Edits to a minibinder against a YdhG-like domain-containing protein

The target was a YdhG-like domain-containing protein from Robiginitomaculaceae.

Target sequence: MDVSPAHVLDHYPPTLKARLRAVRSLIFELAQNDEEIGEIVESLKWGQLNFATYRPKSGTPLRIGANADTGTYSLYVSCSTKLIANFRDIHPDMFAYHGNREIRLCADTPLPEVELTLFINAALLYYAKPPKFQ

Starting binder, the first template: HKKALTDERFKLLIYMLKTLQKLMKKIPDKKDPNYKYYKKLYDELYDLYEKQKPARAEEAKKQ

This is the structural model for those sequences.
Amino acid sequence: MDVSPAHVLDHYPPTLKARLRAVRSLIFELAQNDEEIGEIVESLKWGQLNFATYRPKSGTPLRIGANADTGTYSLYVSCSTKLIANFRDIHPDMFAYHGNREIRLCADTPLPEVELTLFINAALLYYAKPPKFQ
Amino acid sequence: HKKALTDERFKLLIYMLKTLQKLMKKIPDKKDPNYKYYKKLYDELYDLYEKQKPARAEEAKKQ
């Protein structure tokens, strides 16, 4: 019997689990609503839930995790990308940026859905052709 | 007086603006607090975008 990688989220305390599940739902929603985003494939990387795009490989992988001791949850991107650095330069106040591969969020505040939508969409389309803007 | 964004950062800026446009279109009542927040963020990013036009044009002339 195959065990879904998403079962790793069951190990977190209720509030952190709810936040990570909300982030997971947002990732799938964005991918389902944009044909340019490849199909999401979930896996475990270093014990954390990882999301990659395939057919096409439109974006850079996202990984999510939490720290029960500090009551925080995080999204991680590959250190080979400049996504975090670019986001920080454009809007330094949008997230708590940690290094060049992590944004960190407090579980005791509401999920910042708009900001996460901007970040996740950019990650899932990181290697896509630049869009036109009028 | 800000210098031109790199192509990679400019691409990200465009993605953010387009995403905000889509979110704002889903909210017909412009007095909705969510619409106002999206608009505020959009306007901040759009101002940066407009400042990039002369900076990027000036950078292209140096080639």

All structures and effects were computed rather than measured, with each edit judged by comparing the scores of predicted interfaces.

1. K11L and Y49M were made together. On the binder's first helix, K11 hydrogen-bonded to the backbone of target Y126 and A128 and lay against P130; on its second helix, Y49 rested on target F133. Predicted binding was about the same. L11 only grazed target P131 and F133, M49 found no steady partner, and binder I14 and Y15 lost touch with target P131. Apparently the contacts along this target loop could loosen at little cost.

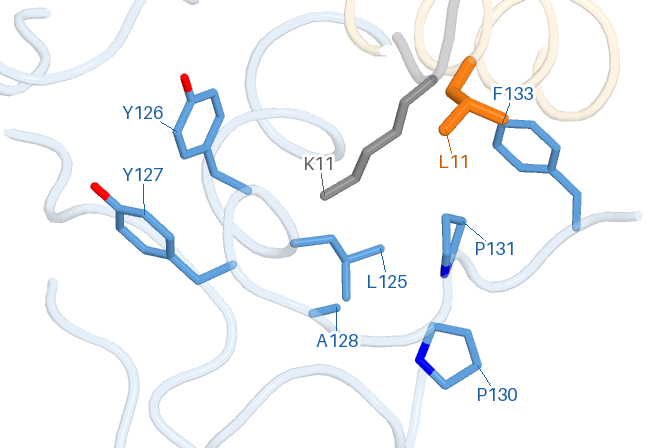
K11L near target Y126, A128 and P130, with the old side chain gray, the new one orange and target residues blue. Each close-up shows one of several predicted models, with close polar atoms joined by dashes; the text goes by what most predictions agree on, which may be fewer bonds.

2. K11Y put an aromatic ring in place of the lysine that reached the backbone of target Y126 and A128. The modelled interaction hardly changed. The tyrosine gave up those hydrogen bonds and lay against target P130 and P131. Aromatic rings sit well on prolines, so one kind of contact may have paid for the other.

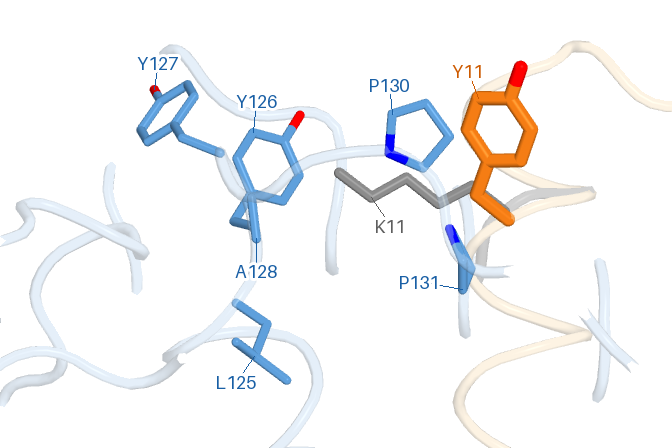
K11Y beside target Y126, A128, P130 and P131.

3. E44D shortened an acidic side chain on the second helix that hydrogen-bonded to target H91. By the score, the variant was level with the template. The aspartate made no lasting contact with the target, which suggests that the bond to the histidine had been worth little.

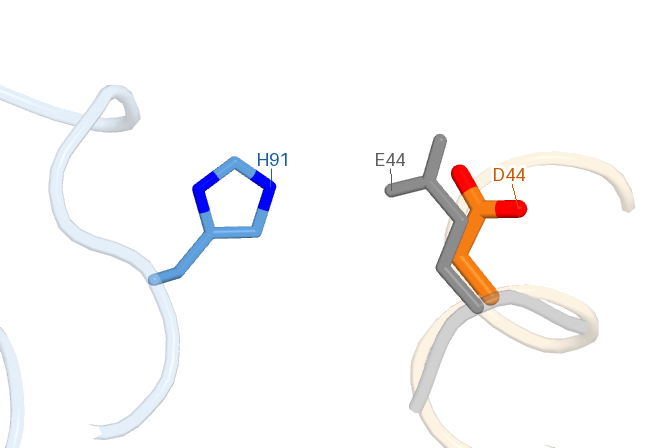
E44D and target H91.

4. L12S replaced a first-helix leucine nestled against target N86, F87 and I90. The edit was predicted to weaken binding. Serine hydrogen-bonded to target N86 but no longer covered F87 or I90. A small polar group was probably a poor exchange for burying that hydrophobic stretch of target helix.

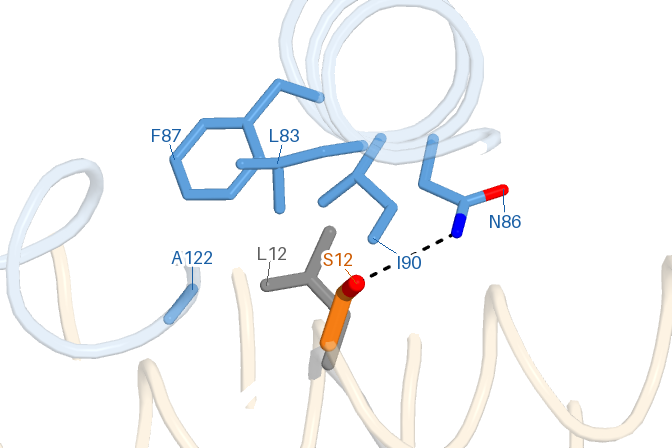
L12S among target L83, N86, F87 and I90.

5. Farther along the first helix, Q21K exchanged a glutamine lying against target F133 for lysine. Expected binding stayed much as it was. K21 merely brushed Q134, the target's last residue. With other binder side chains also surrounding target F133, the glutamine's share seems to have been dispensable.

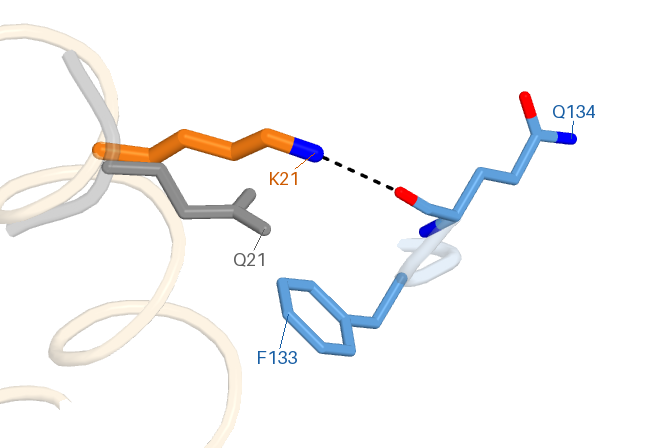
Q21K near target F133 and Q134.

6. L17G and L41V altered a leucine on each helix: L17 touched target F133, and L41 touched target M94. The modelled interaction became far weaker. The binder could not be placed with confidence, so there were no new contacts to interpret. Both edits removed hydrophobic bulk, and both glycine and valine favor helices less than leucine does, so the binder's fold may have suffered along with its interface. Either edit could have been responsible.

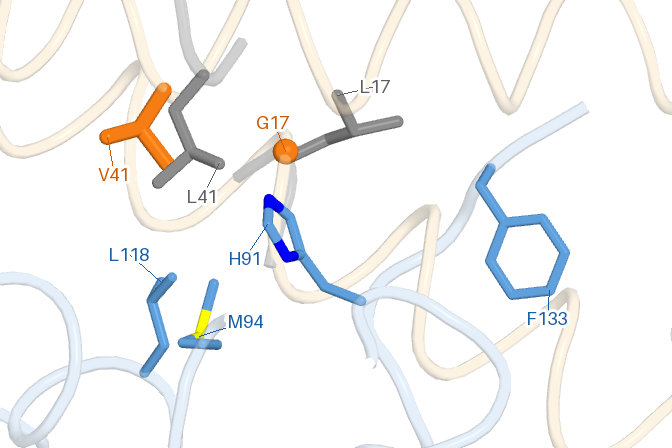
L41V and L17G with target H91, M94, L118 and F133.

7. M16I was paired with E44L. M16 reached from the first helix to target F87, I90 and L118, while E44 held the hydrogen bond to target H91. This variant was expected to be a far weaker binder, and no reliable arrangement of the complex emerged. Isoleucine, branched close to the backbone, may fit badly where a long, flexible methionine had lain, but this step alone could not separate the edits.

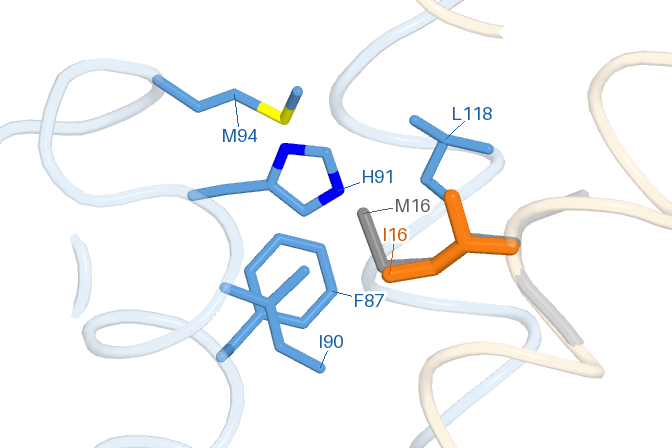
M16I among target F87, I90, M94 and L118.

8. L23F and Y37W enlarged a side chain on each helix. L23 had only glancing contact with target V114, whereas Y37 both leaned on and hydrogen-bonded to target E115. The pair was inferior by the score. F23 met target V114 and T117, and W37 kept a hydrogen bond to target E115 but lost the packing. Larger rings may have been awkward beside this target helix, though neither was tested alone.

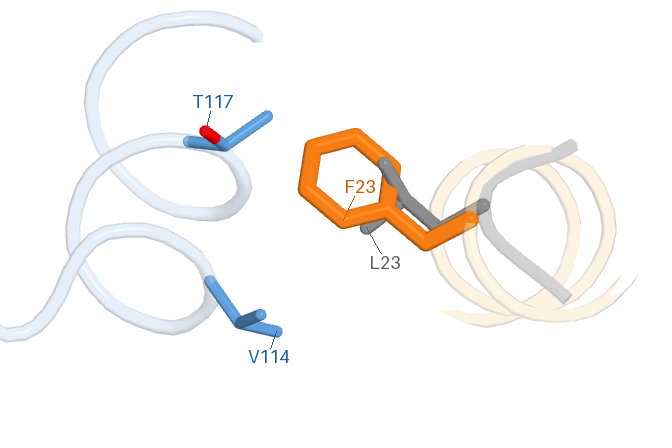
L23F beside target V114 and T117.

9. M16V and L23Y changed the methionine that spanned target F87, I90 and L118 and the leucine that skimmed target V114. Binding was predicted to weaken. V16 reached only target L118, Y23 rested on target T117, and binder T19 lost its hydrogen bond to target N121. Valine looked too short to fill the methionine's site, a plausible cause, although the tyrosine may also have contributed.

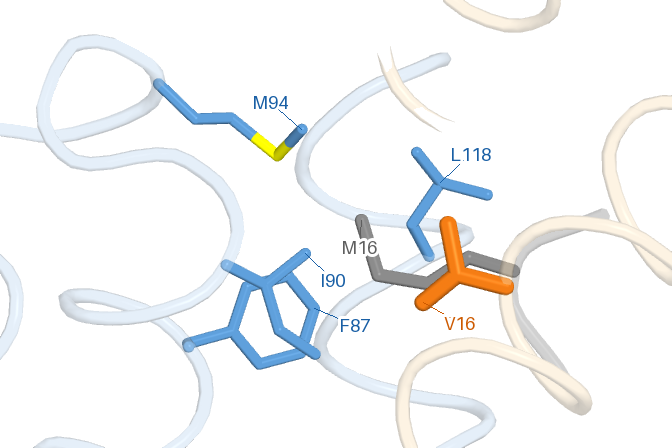
M16V with target F87, I90, M94 and L118.

10. Y38D swapped a second-helix tyrosine, which lay against target V114, for a small acidic residue. The modelled interaction got stronger, and this variant became the template. D38 scarcely reached target V114, and binder K18 lost its hydrogen bond to the backbone of target K132. The contacts therefore did not explain the gain, though the ring was evidently not needed.

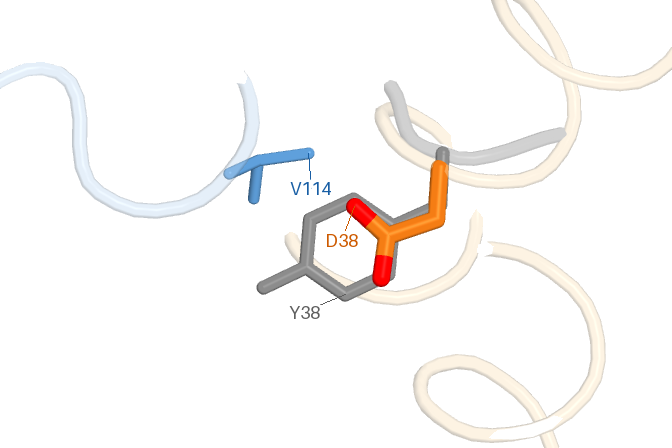
Y38D and target V114.

11. E8Q removed the charge from a first-helix glutamate that touched target K82 and hydrogen-bonded to Y126. It made no appreciable difference to predicted binding. Glutamine preserved both contacts and added a hydrogen bond to target N86, so reach and hydrogen bonding may have mattered more here than charge.

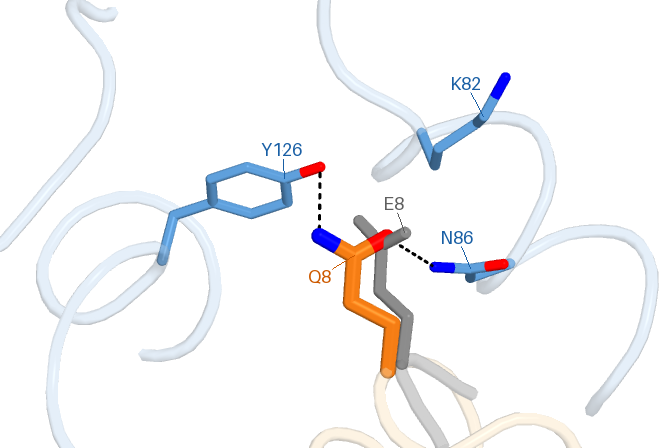
E8Q among target K82, N86 and Y126.

12. L13I and L23Y both fell on the first helix, where L13 contacted target I90 and, in this template, L23 contacted target T117. The result was expected to be a weaker binder. I13 still met target I90, while Y23 lay across target V114 and T117 and hydrogen-bonded to E113 and T117. Binder R9 lost its bond to target N86. Every variant with an aromatic residue at binder position 23 had now fared worse, hinting that a ring was unwelcome despite its added contacts, but each had carried a second edit.

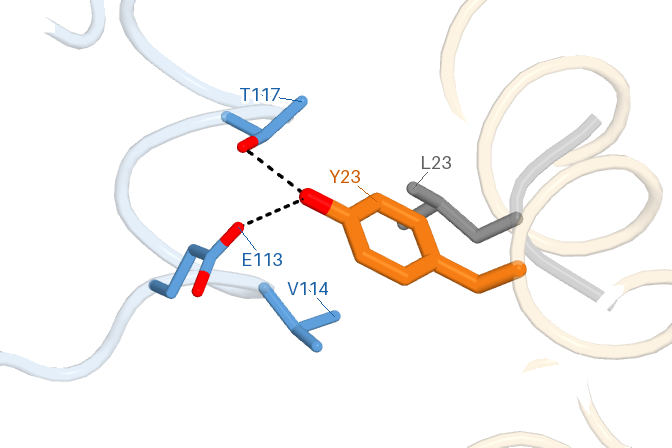
L23Y near target E113, V114 and T117.

13. K11F returned to the lysine that bonded to the backbone of target Y126 and A128 and touched P130. The score left variant and template roughly tied. Like tyrosine earlier, phenylalanine settled against target P130 and P131, again suggesting that the lysine's hydrogen bonds were replaceable.

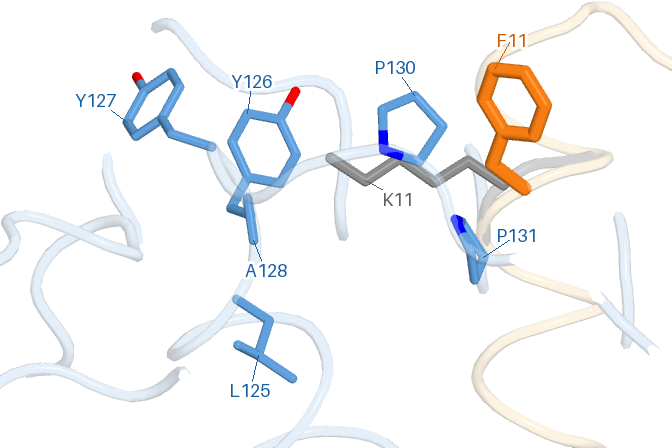
K11F beside target Y126, A128, P130 and P131.

14. K11N and Y15R changed that same lysine and the tyrosine one helical turn away, which lay on target L125, P130 and P131 and hydrogen-bonded to the backbone of K129. Together they were predicted to strengthen binding, and both entered the template. N11 touched target P131, R15 retained all the tyrosine's partners except target P130, and binder K18 regained its bond to the backbone of target K132. Arginine offers a long aliphatic stem and a tip well suited to backbone carbonyls, which may suit this loop, but the credit could not be divided between the edits.

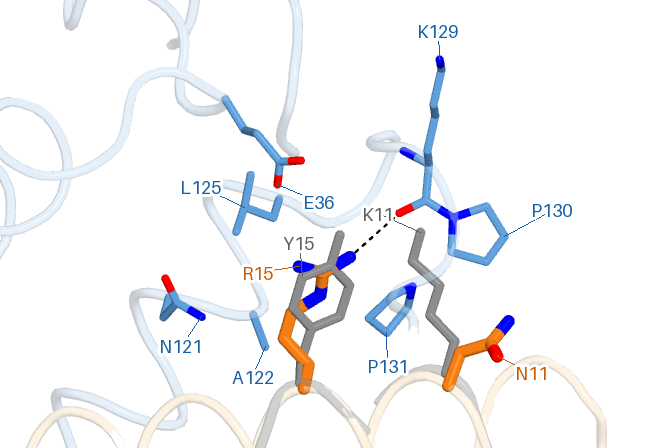
Y15R and K11N with target E36, L125, K129, P130 and P131.

15. R9V and I14T came next, both on the first helix. R9 lay along target N86 and D89, hydrogen-bonding to the former and forming a salt bridge with the latter; I14 touched target P131 and F133. The modelled interaction was essentially unchanged. V9 met target N86 and I90, T14 kept the isoleucine's partners, and binder L12 picked up target L83. New hydrophobic contact may have offset the lost polar bonds.

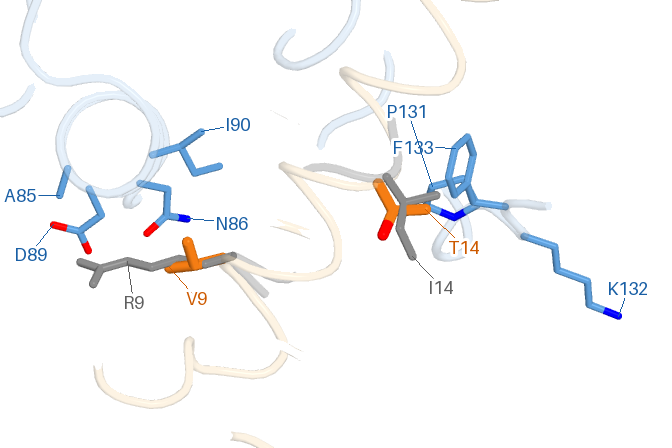
R9V and I14T with target N86, D89, I90, P131 and F133.

16. L13W introduced a much larger side chain where leucine rested on target I90. Predicted binding weakened. Tryptophan found no partner beyond that isoleucine, and despite some new packing nearby, binder E8 and R9 both lost hydrogen bonds to target N86. The bulky ring may have nudged this end of the helix out of its preferred position.

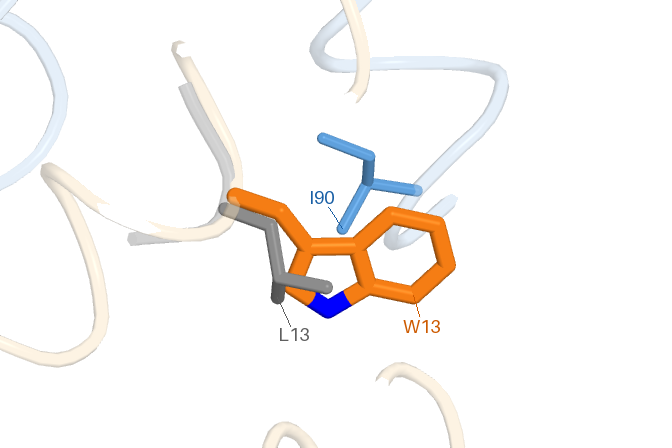
L13W and target I90.

17. I14L moved the branch point of a side chain lying against target P131 and F133. The variant was expected to bind about as well as the template. L14 held on to target F133 alone, and binder N11 shifted from target P131 to P130. As with threonine earlier, the exact shape at this position seemed to matter little.

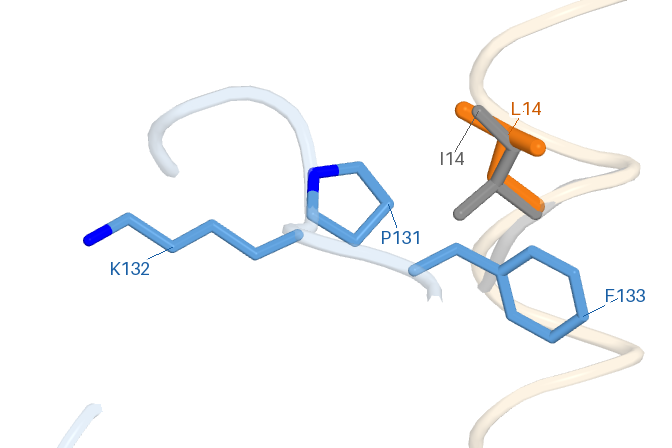
I14L beside target P131, K132 and F133.

18. L5F altered the loop preceding the binder's first helix, where the leucine just brushed target D89. This variant was superior by the score and became the template. F5 reached target I90, as did binder R9, while binder E8 gained packing against target Y126 and binder L12 against target L83. The ring probably extended the hydrophobic cover over the target helix and helped seat the neighboring residues.

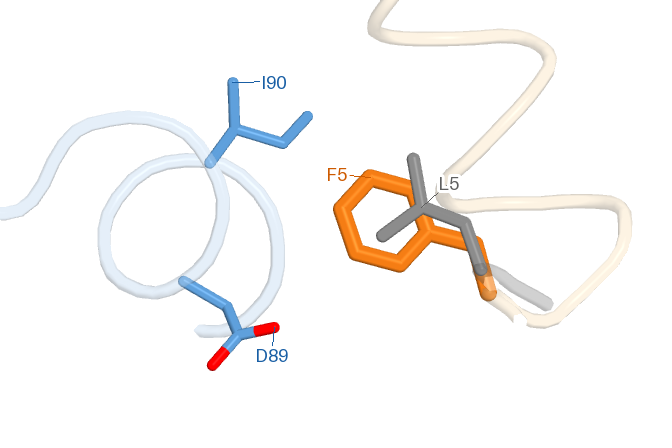
L5F near target D89 and I90.

19. E44L, now on its own, replaced the glutamate that hydrogen-bonded to target H91. Predicted binding held steady, and the template was kept. Leucine made only marginal contact with the histidine, agreeing with E44D that the bond was dispensable. This pointed to M16I as the likelier cause of the large loss in step 7, although the templates differed.

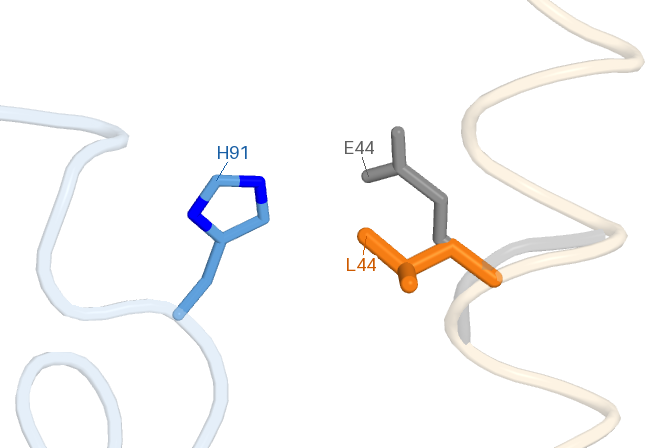
E44L and target H91.

The best design carried L5F, K11N, Y15R and Y38D. It had a confidently modelled interface and was predicted to be a far stronger binder than the start.

Final sequence: HKKAFTDERFNLLIRMLKTLQKLMKKIPDKKDPNYKYDKKLYDELYDLYEKQKPARAEEAKKQ

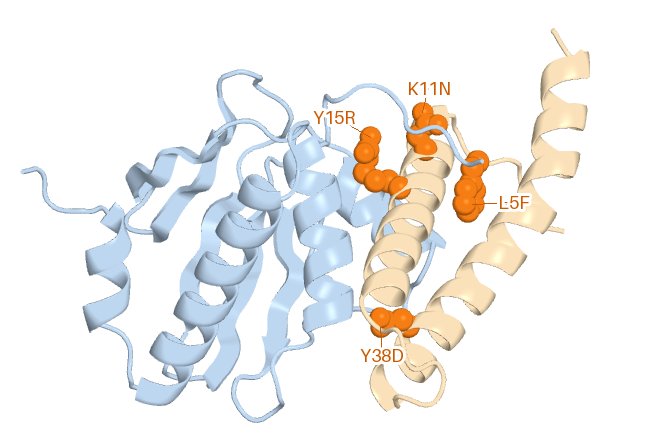
The final complex, with the target pale blue, the binder pale orange and the side chains that differ from the start as orange spheres.

The predictions favored a binder whose first helix laid hydrophobic side chains over target F87, I90 and L118. That meant leucine at binder position 12, most likely a long, unbranched methionine at 16, a moderately sized residue such as leucine at 13, and phenylalanine at 5 to extend the patch. Binder L17 against target F133 and binder L41 against target M94 also looked worth keeping, though they were tested only together.

Along the target loop from K129 to F133, the favored binder combination was N11 with R15, while positions 11, 14, 21 and 49 tolerated substitution. On the second helix, aspartate was preferred to tyrosine at 38, for no reason evident in the contacts. The charges of binder E8, R9 and E44 could each be given up at little predicted cost.

The predictions argued against serine at binder position 12 and tryptophan at 13 and, less certainly because the edits were paired, against isoleucine or valine at 16 and aromatic rings at 23. Shrinking binder L17 and L41 together was strongly disfavored. Overall, well-fitted hydrophobic packing appeared to count for more on this target than extra hydrogen bonds.